# Side-chain chemistry at a nanobody interface with ATG10

A surface that mixes charged, polar and hydrophobic groups poses a difficult problem for a binder, which must cover the nonpolar patches without burying polar groups that lack a partner. The site examined here, on the ubiquitin-like-conjugating enzyme ATG10 from Yarrowia, was of this kind, with arginines, aspartates, histidines and nonpolar side chains spread over strands and adjoining loops. All structures and binding outcomes came from computational prediction, and none was measured experimentally.

Target sequence: MEGFEQLQDGWRDDCHVRWRDQNLQITRIGPAHQTAIYDIIWSQIYACPVVYMSCYRDSDPVTLLDDFVTFMAELNVSITPDIAITQGEHPHTGLPVFFLHPCKTRETVDILMQDEEMKGKSEAEVWMESYGRVVGLERRVSK

Starting nanobody (VHH) sequence: QVQLQESGGGLVQAGGSLRLSCAASGNIDDIYDMGWYRQAPGKEREFVAAIYWVGLKIYADSVKGRFTISRDNAKNTVYLQMNSLKPEDTAVYYCASLLSGYWGQGTQVTVSS

Here is the predicted structure of the unmutated complex.
């Protein structure tokens, strides 16, 4: 989780961001009682960060993939069929979550680190701008 | 580090009420996202209720309408108010820090018929 502590700033006003015990959490509150809790946690199996998404309308969990796609669209996040979203259980809470499958994350980040547009960025920044953005994690890092 | 200590368990007749407390010490940021779990003999630990710092409260279907989770930030304490108790609610109840995955020692709740 090197460099993720430095990503606590620059978020939207509807986001709450916490760094705790090597985990980064972003909670996004939608205009129609949506709560999206993003937990970025290190996977020992894949040797990379994984983003877990706990989604609720009021207190009702979003547990079906089609409903997750609709839920994210309500937050202006387009989940296309080529995005590898998997259903599972949160590693700490055991509650229903969706996560972006970590397959090839290490290889993809290593390739992007060589990109001229990513020059001077940390691996955590590259991960956030590639994998984080896909699921609606956008920082206000305008130039 | 967070230390969690549950209290308020005991023996109660069916239909009765109990209030569990989870006192937290250490880093106070960890008390913002707290949950209750329970484990009956011979069964897997199951989720009961959670409270998130943003005010979201969630409940297992089996306890909706009977149990209420709440927080007192001045006391660094999370509560589980358990009403209309059933023998099926008999278990060891654990509080947990959801962000850090830390657990308390548990408190026994026994509901007699």

Residues were numbered sequentially along each chain, without an antibody numbering scheme. Each design was made from, and compared with, the best one so far, called the baseline. The first baseline was the starting nanobody, which could not be placed reliably on the target.

## CDR2 and the neighbouring loops

Design 1 introduced p.Tyr52Arg in CDR2, and predicted binding was essentially unchanged. The arginine lay against target Ile37, presumably through the aliphatic part of its side chain. The tyrosine had no dependable placement for comparison, and the mutation was not kept.

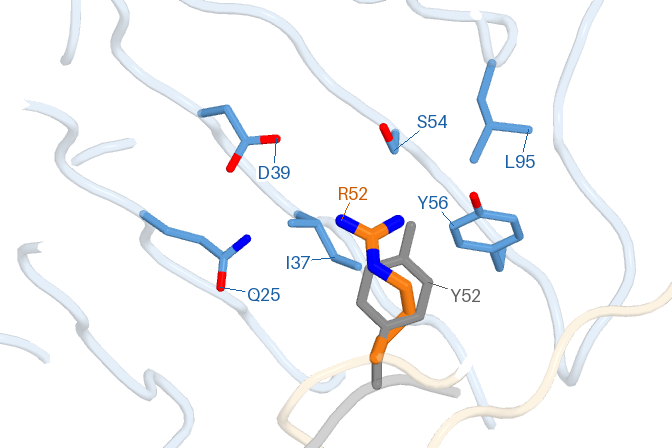
Close-up of p.Tyr52Arg with target Gln25, Ile37, Asp39 and Tyr56, showing the old side chain in gray, the new one in orange and target residues in blue. Only one of the repeated predictions is pictured each time, with dashes for its possible hydrogen bonds; the text counts only contacts that most of the models share.

With p.Leu98Ile in CDR3, design 2 showed a decrease in predicted affinity. The mutation preserved size and hydrophobicity while moving the side-chain branch next to the backbone. Neither version had a reliable binding orientation, so contacts could not explain the decline.

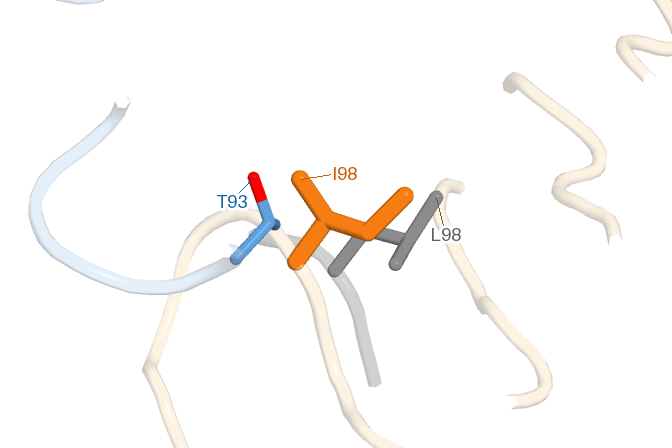
Close-up of p.Leu98Ile with target Thr93.

In design 3, p.Tyr52Gly weakened the modelled interaction, and the nanobody's position remained uncertain. Since arginine had been tolerated here, the cost may have come from removing the side chain altogether or from loosening the backbone.

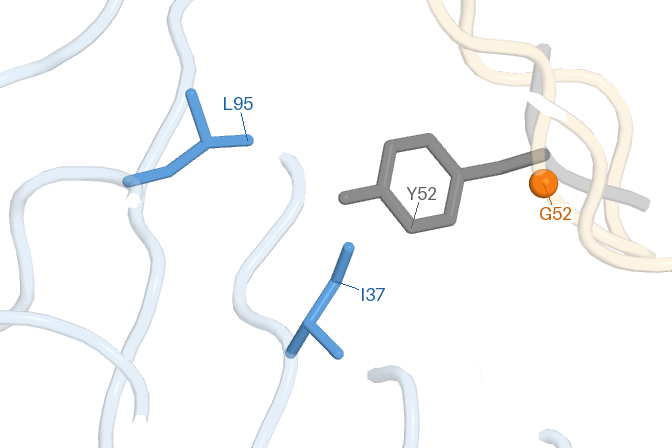
Close-up of p.Tyr52Gly with target Ile37 and Leu95.

Design 4 combined p.Ile58Tyr in CDR2 with p.Gly101Asp in CDR3, a pair predicted to be damaging. One added aromatic bulk, and the other put a negative charge in place of a flexible glycine. No trustworthy contacts emerged, and the effects could not be separated.

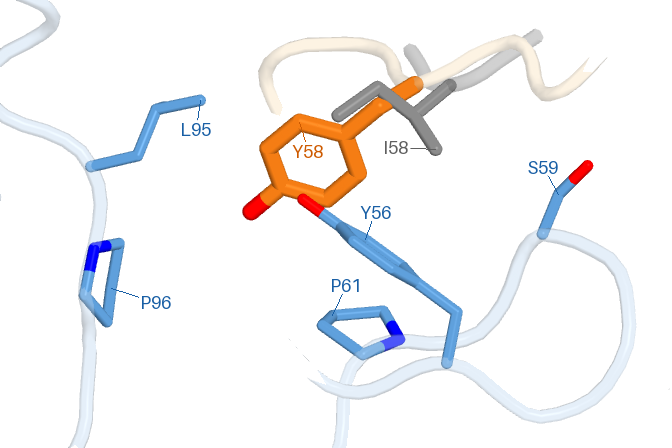
Close-up of p.Ile58Tyr with target Tyr56, Ser59, Pro61 and Leu95.

The mutations p.Asp33Glu in CDR1 and p.Ile58Leu in CDR2 together reduced predicted binding in design 5. Both were conservative, lengthening an acidic side chain and reshaping a hydrophobic one. The complex remained too poorly defined to suggest a cause.

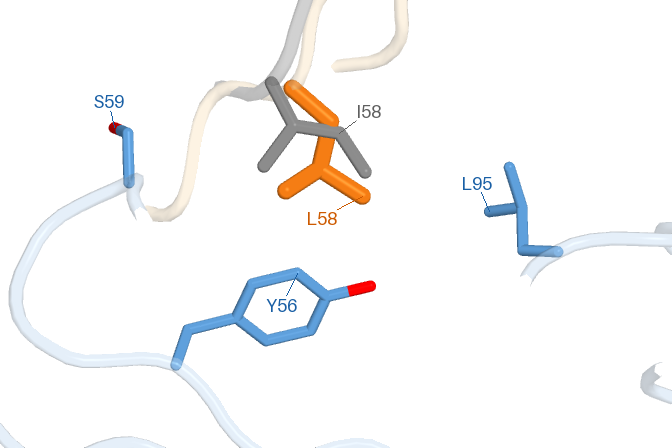
Close-up of p.Ile58Leu from design 5, with target Tyr56, Ser59 and Leu95.

Design 6 paired p.Asp30His in CDR1 with p.Ile58Leu and left predicted affinity about level, again without a settled orientation. Because both designs contained Leu58, the loss in design 5 may have owed more to Glu33, although His30 could have offset a cost here. The starting nanobody remained the baseline.

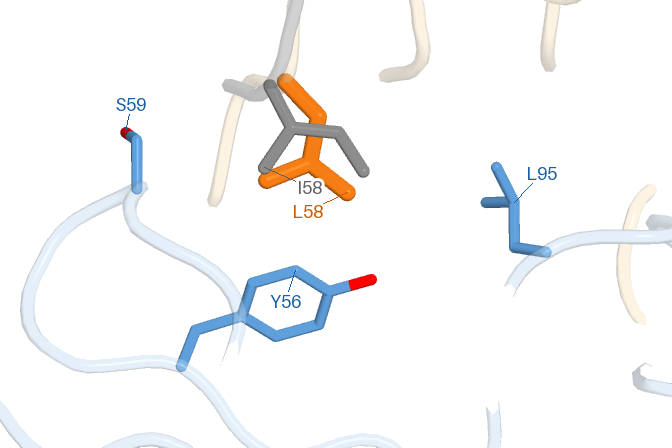
Close-up of p.Ile58Leu from design 6, with target Tyr56, Ser59 and Leu95.

## The CDR3 loop

Design 7 carried p.Gly101Asn, which was predicted to be tolerated but brought no clear gain. The new amide could both donate and accept hydrogen bonds, yet it found no consistent partner on the target. It was not retained.

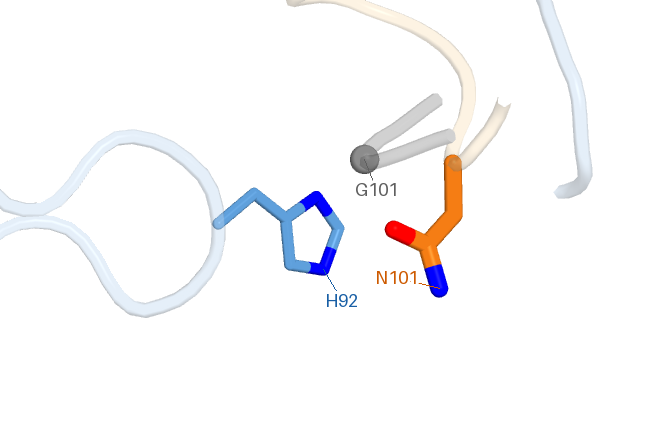
Close-up of p.Gly101Asn with target His92.

In design 8, p.Leu98Pro produced a large increase in predicted affinity. Where the leucine had no reliable placement, the proline rested against His92 and Thr93 in a target loop. Hydrophobicity alone was an unlikely explanation, given the result with isoleucine. The compact ring may have fitted this loop better, while its restricted backbone held CDR3 in a suitable shape. Design 8 became the baseline, with a defined pose against which contacts could be compared.

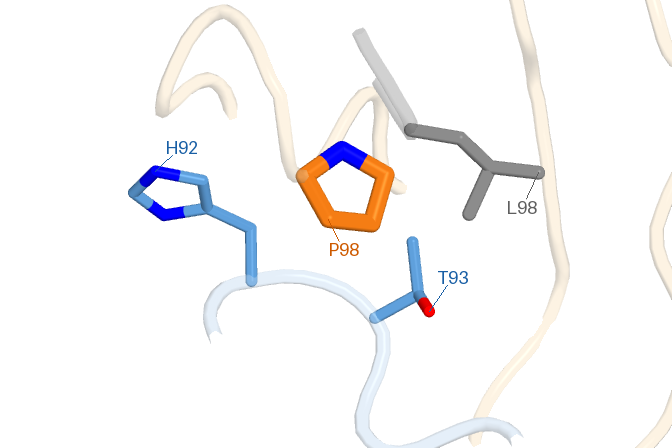
Close-up of p.Leu98Pro with target His92 and Thr93.

## CDR1 and CDR2 across the target strands

Design 9 made the CDR2 mutation p.Leu56Ile, and the modelled interaction became much weaker. Binder Leu56 had nestled against target Thr35 and Tyr56, whereas the isoleucine variant could no longer be positioned with confidence. The two residues are isomers, so the result suggested a need for leucine's shape, with its branch farther from the backbone.

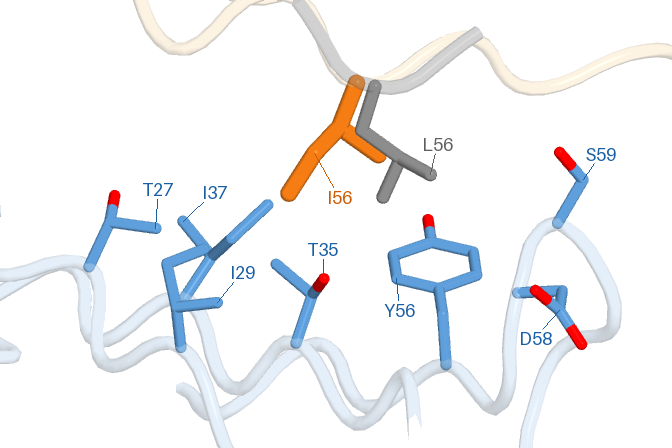
Close-up of p.Leu56Ile laid onto the earlier pose, with target Thr27, Thr35, Ile37 and Tyr56.

Together, p.Asp33Val and p.Tyr52Phe sharply reduced predicted binding in design 10. In the baseline, binder Asp33 hydrogen-bonded to target Gln25, while binder Tyr52 contacted target Ile37 and Tyr56 and hydrogen-bonded to the latter. The mutations removed the carboxylate and the hydroxyl, and the defined pose disappeared. Loss of these polar links was a plausible cause, but their shares were unknown.

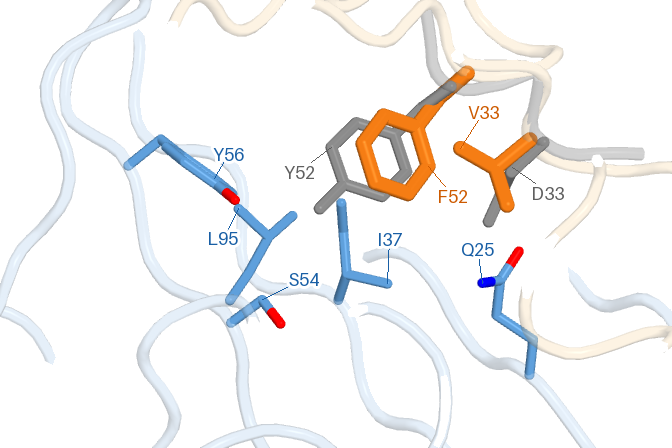
Close-up of p.Tyr52Phe and p.Asp33Val laid onto the earlier pose, with target Gln25, Ile37 and Tyr56.

Design 11 contained p.Tyr32Phe in CDR1 and p.Leu56Tyr in CDR2, and predicted affinity decreased. The nanobody adopted a different pose. Its residue 32 left target Arg20 and Gln25 for Lys104, Glu107 and Ile111, and its residue 56 left target Thr35 and Tyr56 for Leu112, Ser130 and Val134. A tyrosine may have fitted the leucine's original position poorly, although neither mutation was tested alone. The pair was discarded.

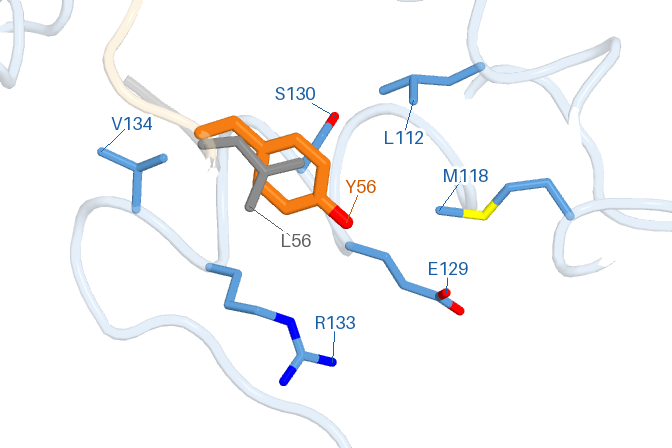
Close-up of p.Leu56Tyr with the old binder laid onto the new pose, showing target Leu112, Ser130, Arg133 and Val134.

The single mutation p.Tyr32Asp strengthened the modelled interaction in design 12. The tyrosine had leaned against target Arg20 and Gln25, whereas the aspartate contacted target Arg18 and Arg20 and formed salt bridges with both. These arginines project from the same side of a strand, creating a positive patch that a carboxylate probably complemented better than a neutral ring. The mutation joined Pro98 in the new baseline.

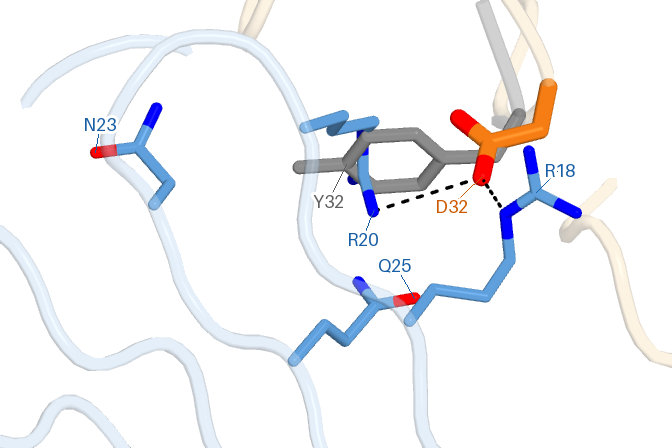
Close-up of p.Tyr32Asp with target Arg18, Arg20, Asn23 and Gln25.

Design 13 coupled p.Trp53Thr with p.Ile58Phe, both in CDR2, and was predicted to be severely damaging. Binder Trp53 had lain against target Arg18, and binder Ile58 against target Tyr56 and Leu95. After mutation, no dependable pose remained. The phenyl ring may have crowded its hydrophobic neighbours, or the threonine may have unsettled the loop, but the design did not distinguish these possibilities.

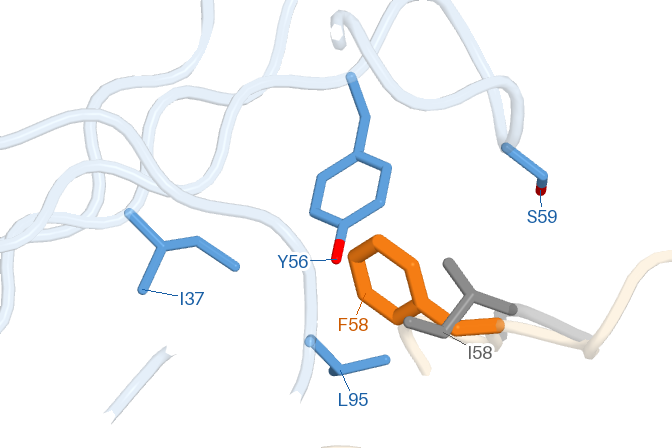
Close-up of p.Ile58Phe laid onto the earlier pose, with target Ile37, Tyr56, Ser59 and Leu95.

With p.Tyr52Lys and p.Ile58Leu, design 14 showed a steep fall in predicted affinity. Lys52 still reached target Ile37 but lacked the tyrosine's packing and hydrogen bond with target Tyr56. Leu58 kept the contact with Tyr56 and exchanged target Leu95 for Ser59. Both mutations thus gave up hydrophobic contact, and either could have contributed. Similar substitutions had been neutral in designs 1 and 6, perhaps because the starting nanobody had no settled interface to disrupt.

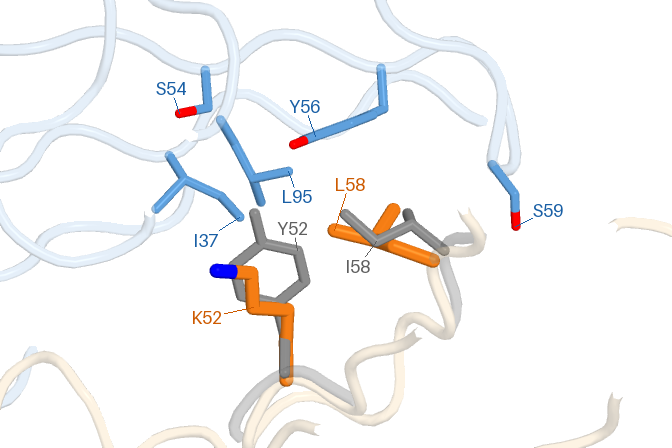
Close-up of p.Ile58Leu and p.Tyr52Lys with target Ile37, Tyr56, Ser59 and Leu95.

In design 15, p.Ile31Gly in CDR1 and p.Trp53Ser in CDR2 improved predicted binding. Ile31 had made no persistent target contact, and the glycine only grazed target Arg18. Ser53 preserved the contact that the much larger tryptophan had made with that arginine. Elsewhere, binder Leu99 gained contact with target Asp39, binder Asp32 lost its packing against Arg18 but kept the salt bridge, and binder Lys64 lost a salt bridge to target Asp60.

Less bulk near Arg18 may have let the loops settle more comfortably, though neither mutation could be credited alone. The result also showed that the tryptophan removed in design 13 was not indispensable. Both mutations were carried into the baseline.

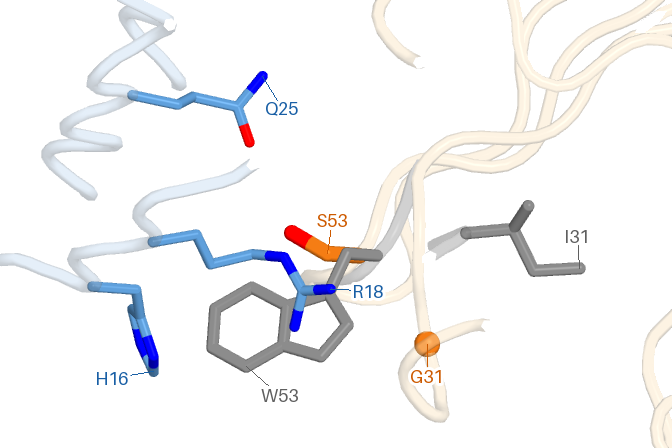
Close-up of p.Trp53Ser and p.Ile31Gly with target His16, Arg18 and Gln25.

## Loop contacts around the target's polar residues

Design 16 joined p.Leu56Ile to p.Leu99Ile in CDR3, and the modelled interaction grew weaker. Binder residue 56 kept target Thr35 but lost Tyr56 and Ser59, consistent with the shape preference inferred from design 9. Binder Leu99 had contacted target Asp39 and His90 and made a backbone hydrogen bond to Asn23. Ile99 instead touched Arg20, Asn23, His90 and His92, without that bond. Framework Tyr37 also lost its packing against target Thr93. Ile56 was a likely contributor, while the separate effect of Ile99 remained unknown.

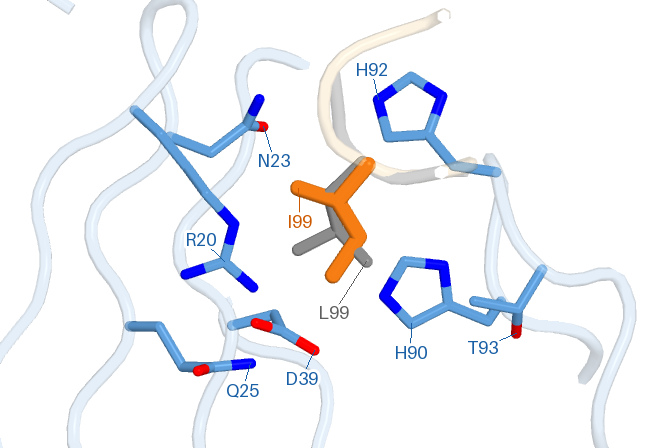
Close-up of p.Leu99Ile with target Arg20, Asn23, Asp39, His90 and His92.

In design 17, p.Asp33Asn greatly reduced predicted binding. The aspartate's hydrogen bond to target Gln25 disappeared, and the asparagine merely brushed target Thr93. Binder Tyr52 lost both its hydrogen bond and its packing with target Tyr56, and binder Leu99 left target Asp39. New contacts did not compensate: binder Asn27 made a backbone hydrogen bond to target Arg20, binder Asp29 touched that arginine, and binder Val54 met target Ile29.

Such widespread change from a residue of similar size suggested that Asp33 helped align the interface. A need for a short carboxylate would also fit the losses in the designs containing glutamate or valine here.

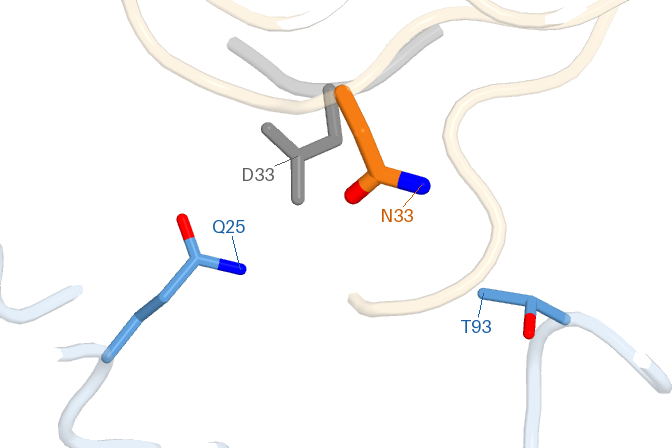
Close-up of p.Asp33Asn with target Gln25 and Thr93.

Design 18 introduced p.Ile28Tyr in CDR1, with no appreciable change in predicted affinity. The isoleucine had made only marginal contact with target Arg20, and the tyrosine had no lasting partner, suggesting a peripheral position. Binder Lys64 regained its salt bridge to target Asp60, and binder Leu99 reached Arg20, without evident benefit. The mutation was not adopted.

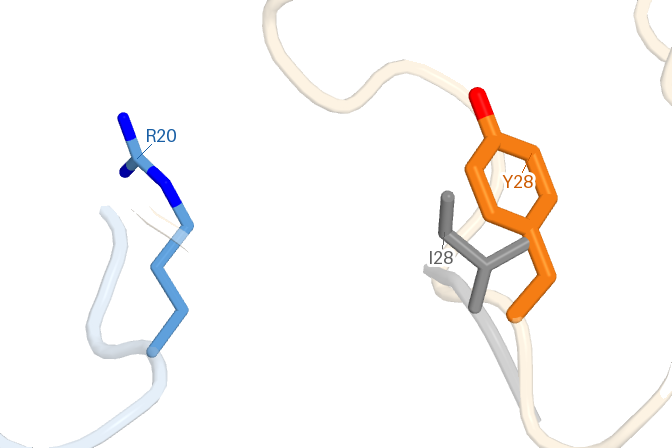
Close-up of p.Ile28Tyr with target Arg20.

## The interface as a whole

Design 15 was the best overall, carrying p.Ile31Gly, p.Tyr32Asp, p.Trp53Ser and p.Leu98Pro. Its predicted binding was far better than that of the starting nanobody, and its interface was modelled with confidence.

Final sequence: QVQLQESGGGLVQAGGSLRLSCAASGNIDDGDDMGWYRQAPGKEREFVAAIYSVGLKIYADSVKGRFTISRDNAKNTVYLQMNSLKPEDTAVYYCASPLSGYWGQGTQVTVSS

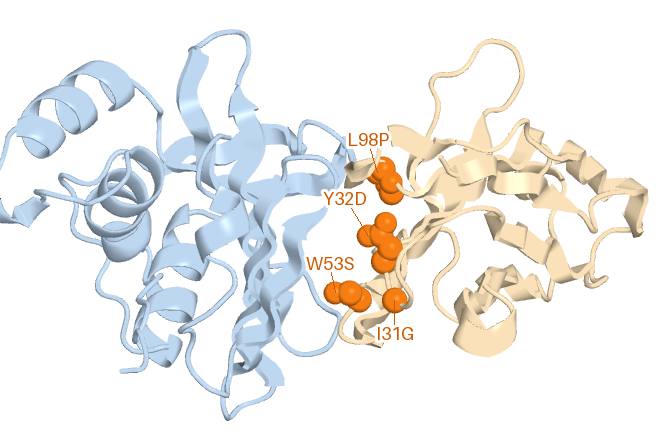
The whole final complex, with the target in pale blue, the binder in pale orange and side chains that differ from the start as orange spheres.

On the polar side of the site, the predictions favored short acidic residues in CDR1: Asp32 to bridge target Arg18 and Arg20, and Asp33 to hydrogen-bond with target Gln25. Small residues at binder positions 31 and 53 were favored as a pair near Arg18. Supporting contacts included the binder Asp30 backbone with Arg18, and binder Ser100 with target Arg20 and Asp21.

Around target Tyr56, the predictions favored retaining Tyr52, Leu56 and Ile58 in CDR2. These supplied a hydrogen-bonding aromatic ring and two aliphatic side chains that also covered target Ile37, Thr35 and Leu95, although only Leu56 was tested singly in the established pose. At target His92 and Thr93, the clear preference was for proline at binder position 98. Binder Leu99 reached target Asn23, Asp39 and His90, while framework Tyr37 and Phe47 contacted target Thr93 and Leu95, respectively.

The predictions argued against neutralizing Asp33, placing isoleucine at binder position 56 or 98, or removing the side chain at 52. More tentatively, they disfavored aromatic residues at binder positions 56 and 58. Larger polar side chains at 28 and 101 offered no predicted gain, whereas closely matched charge and shape at the contacting positions were favored.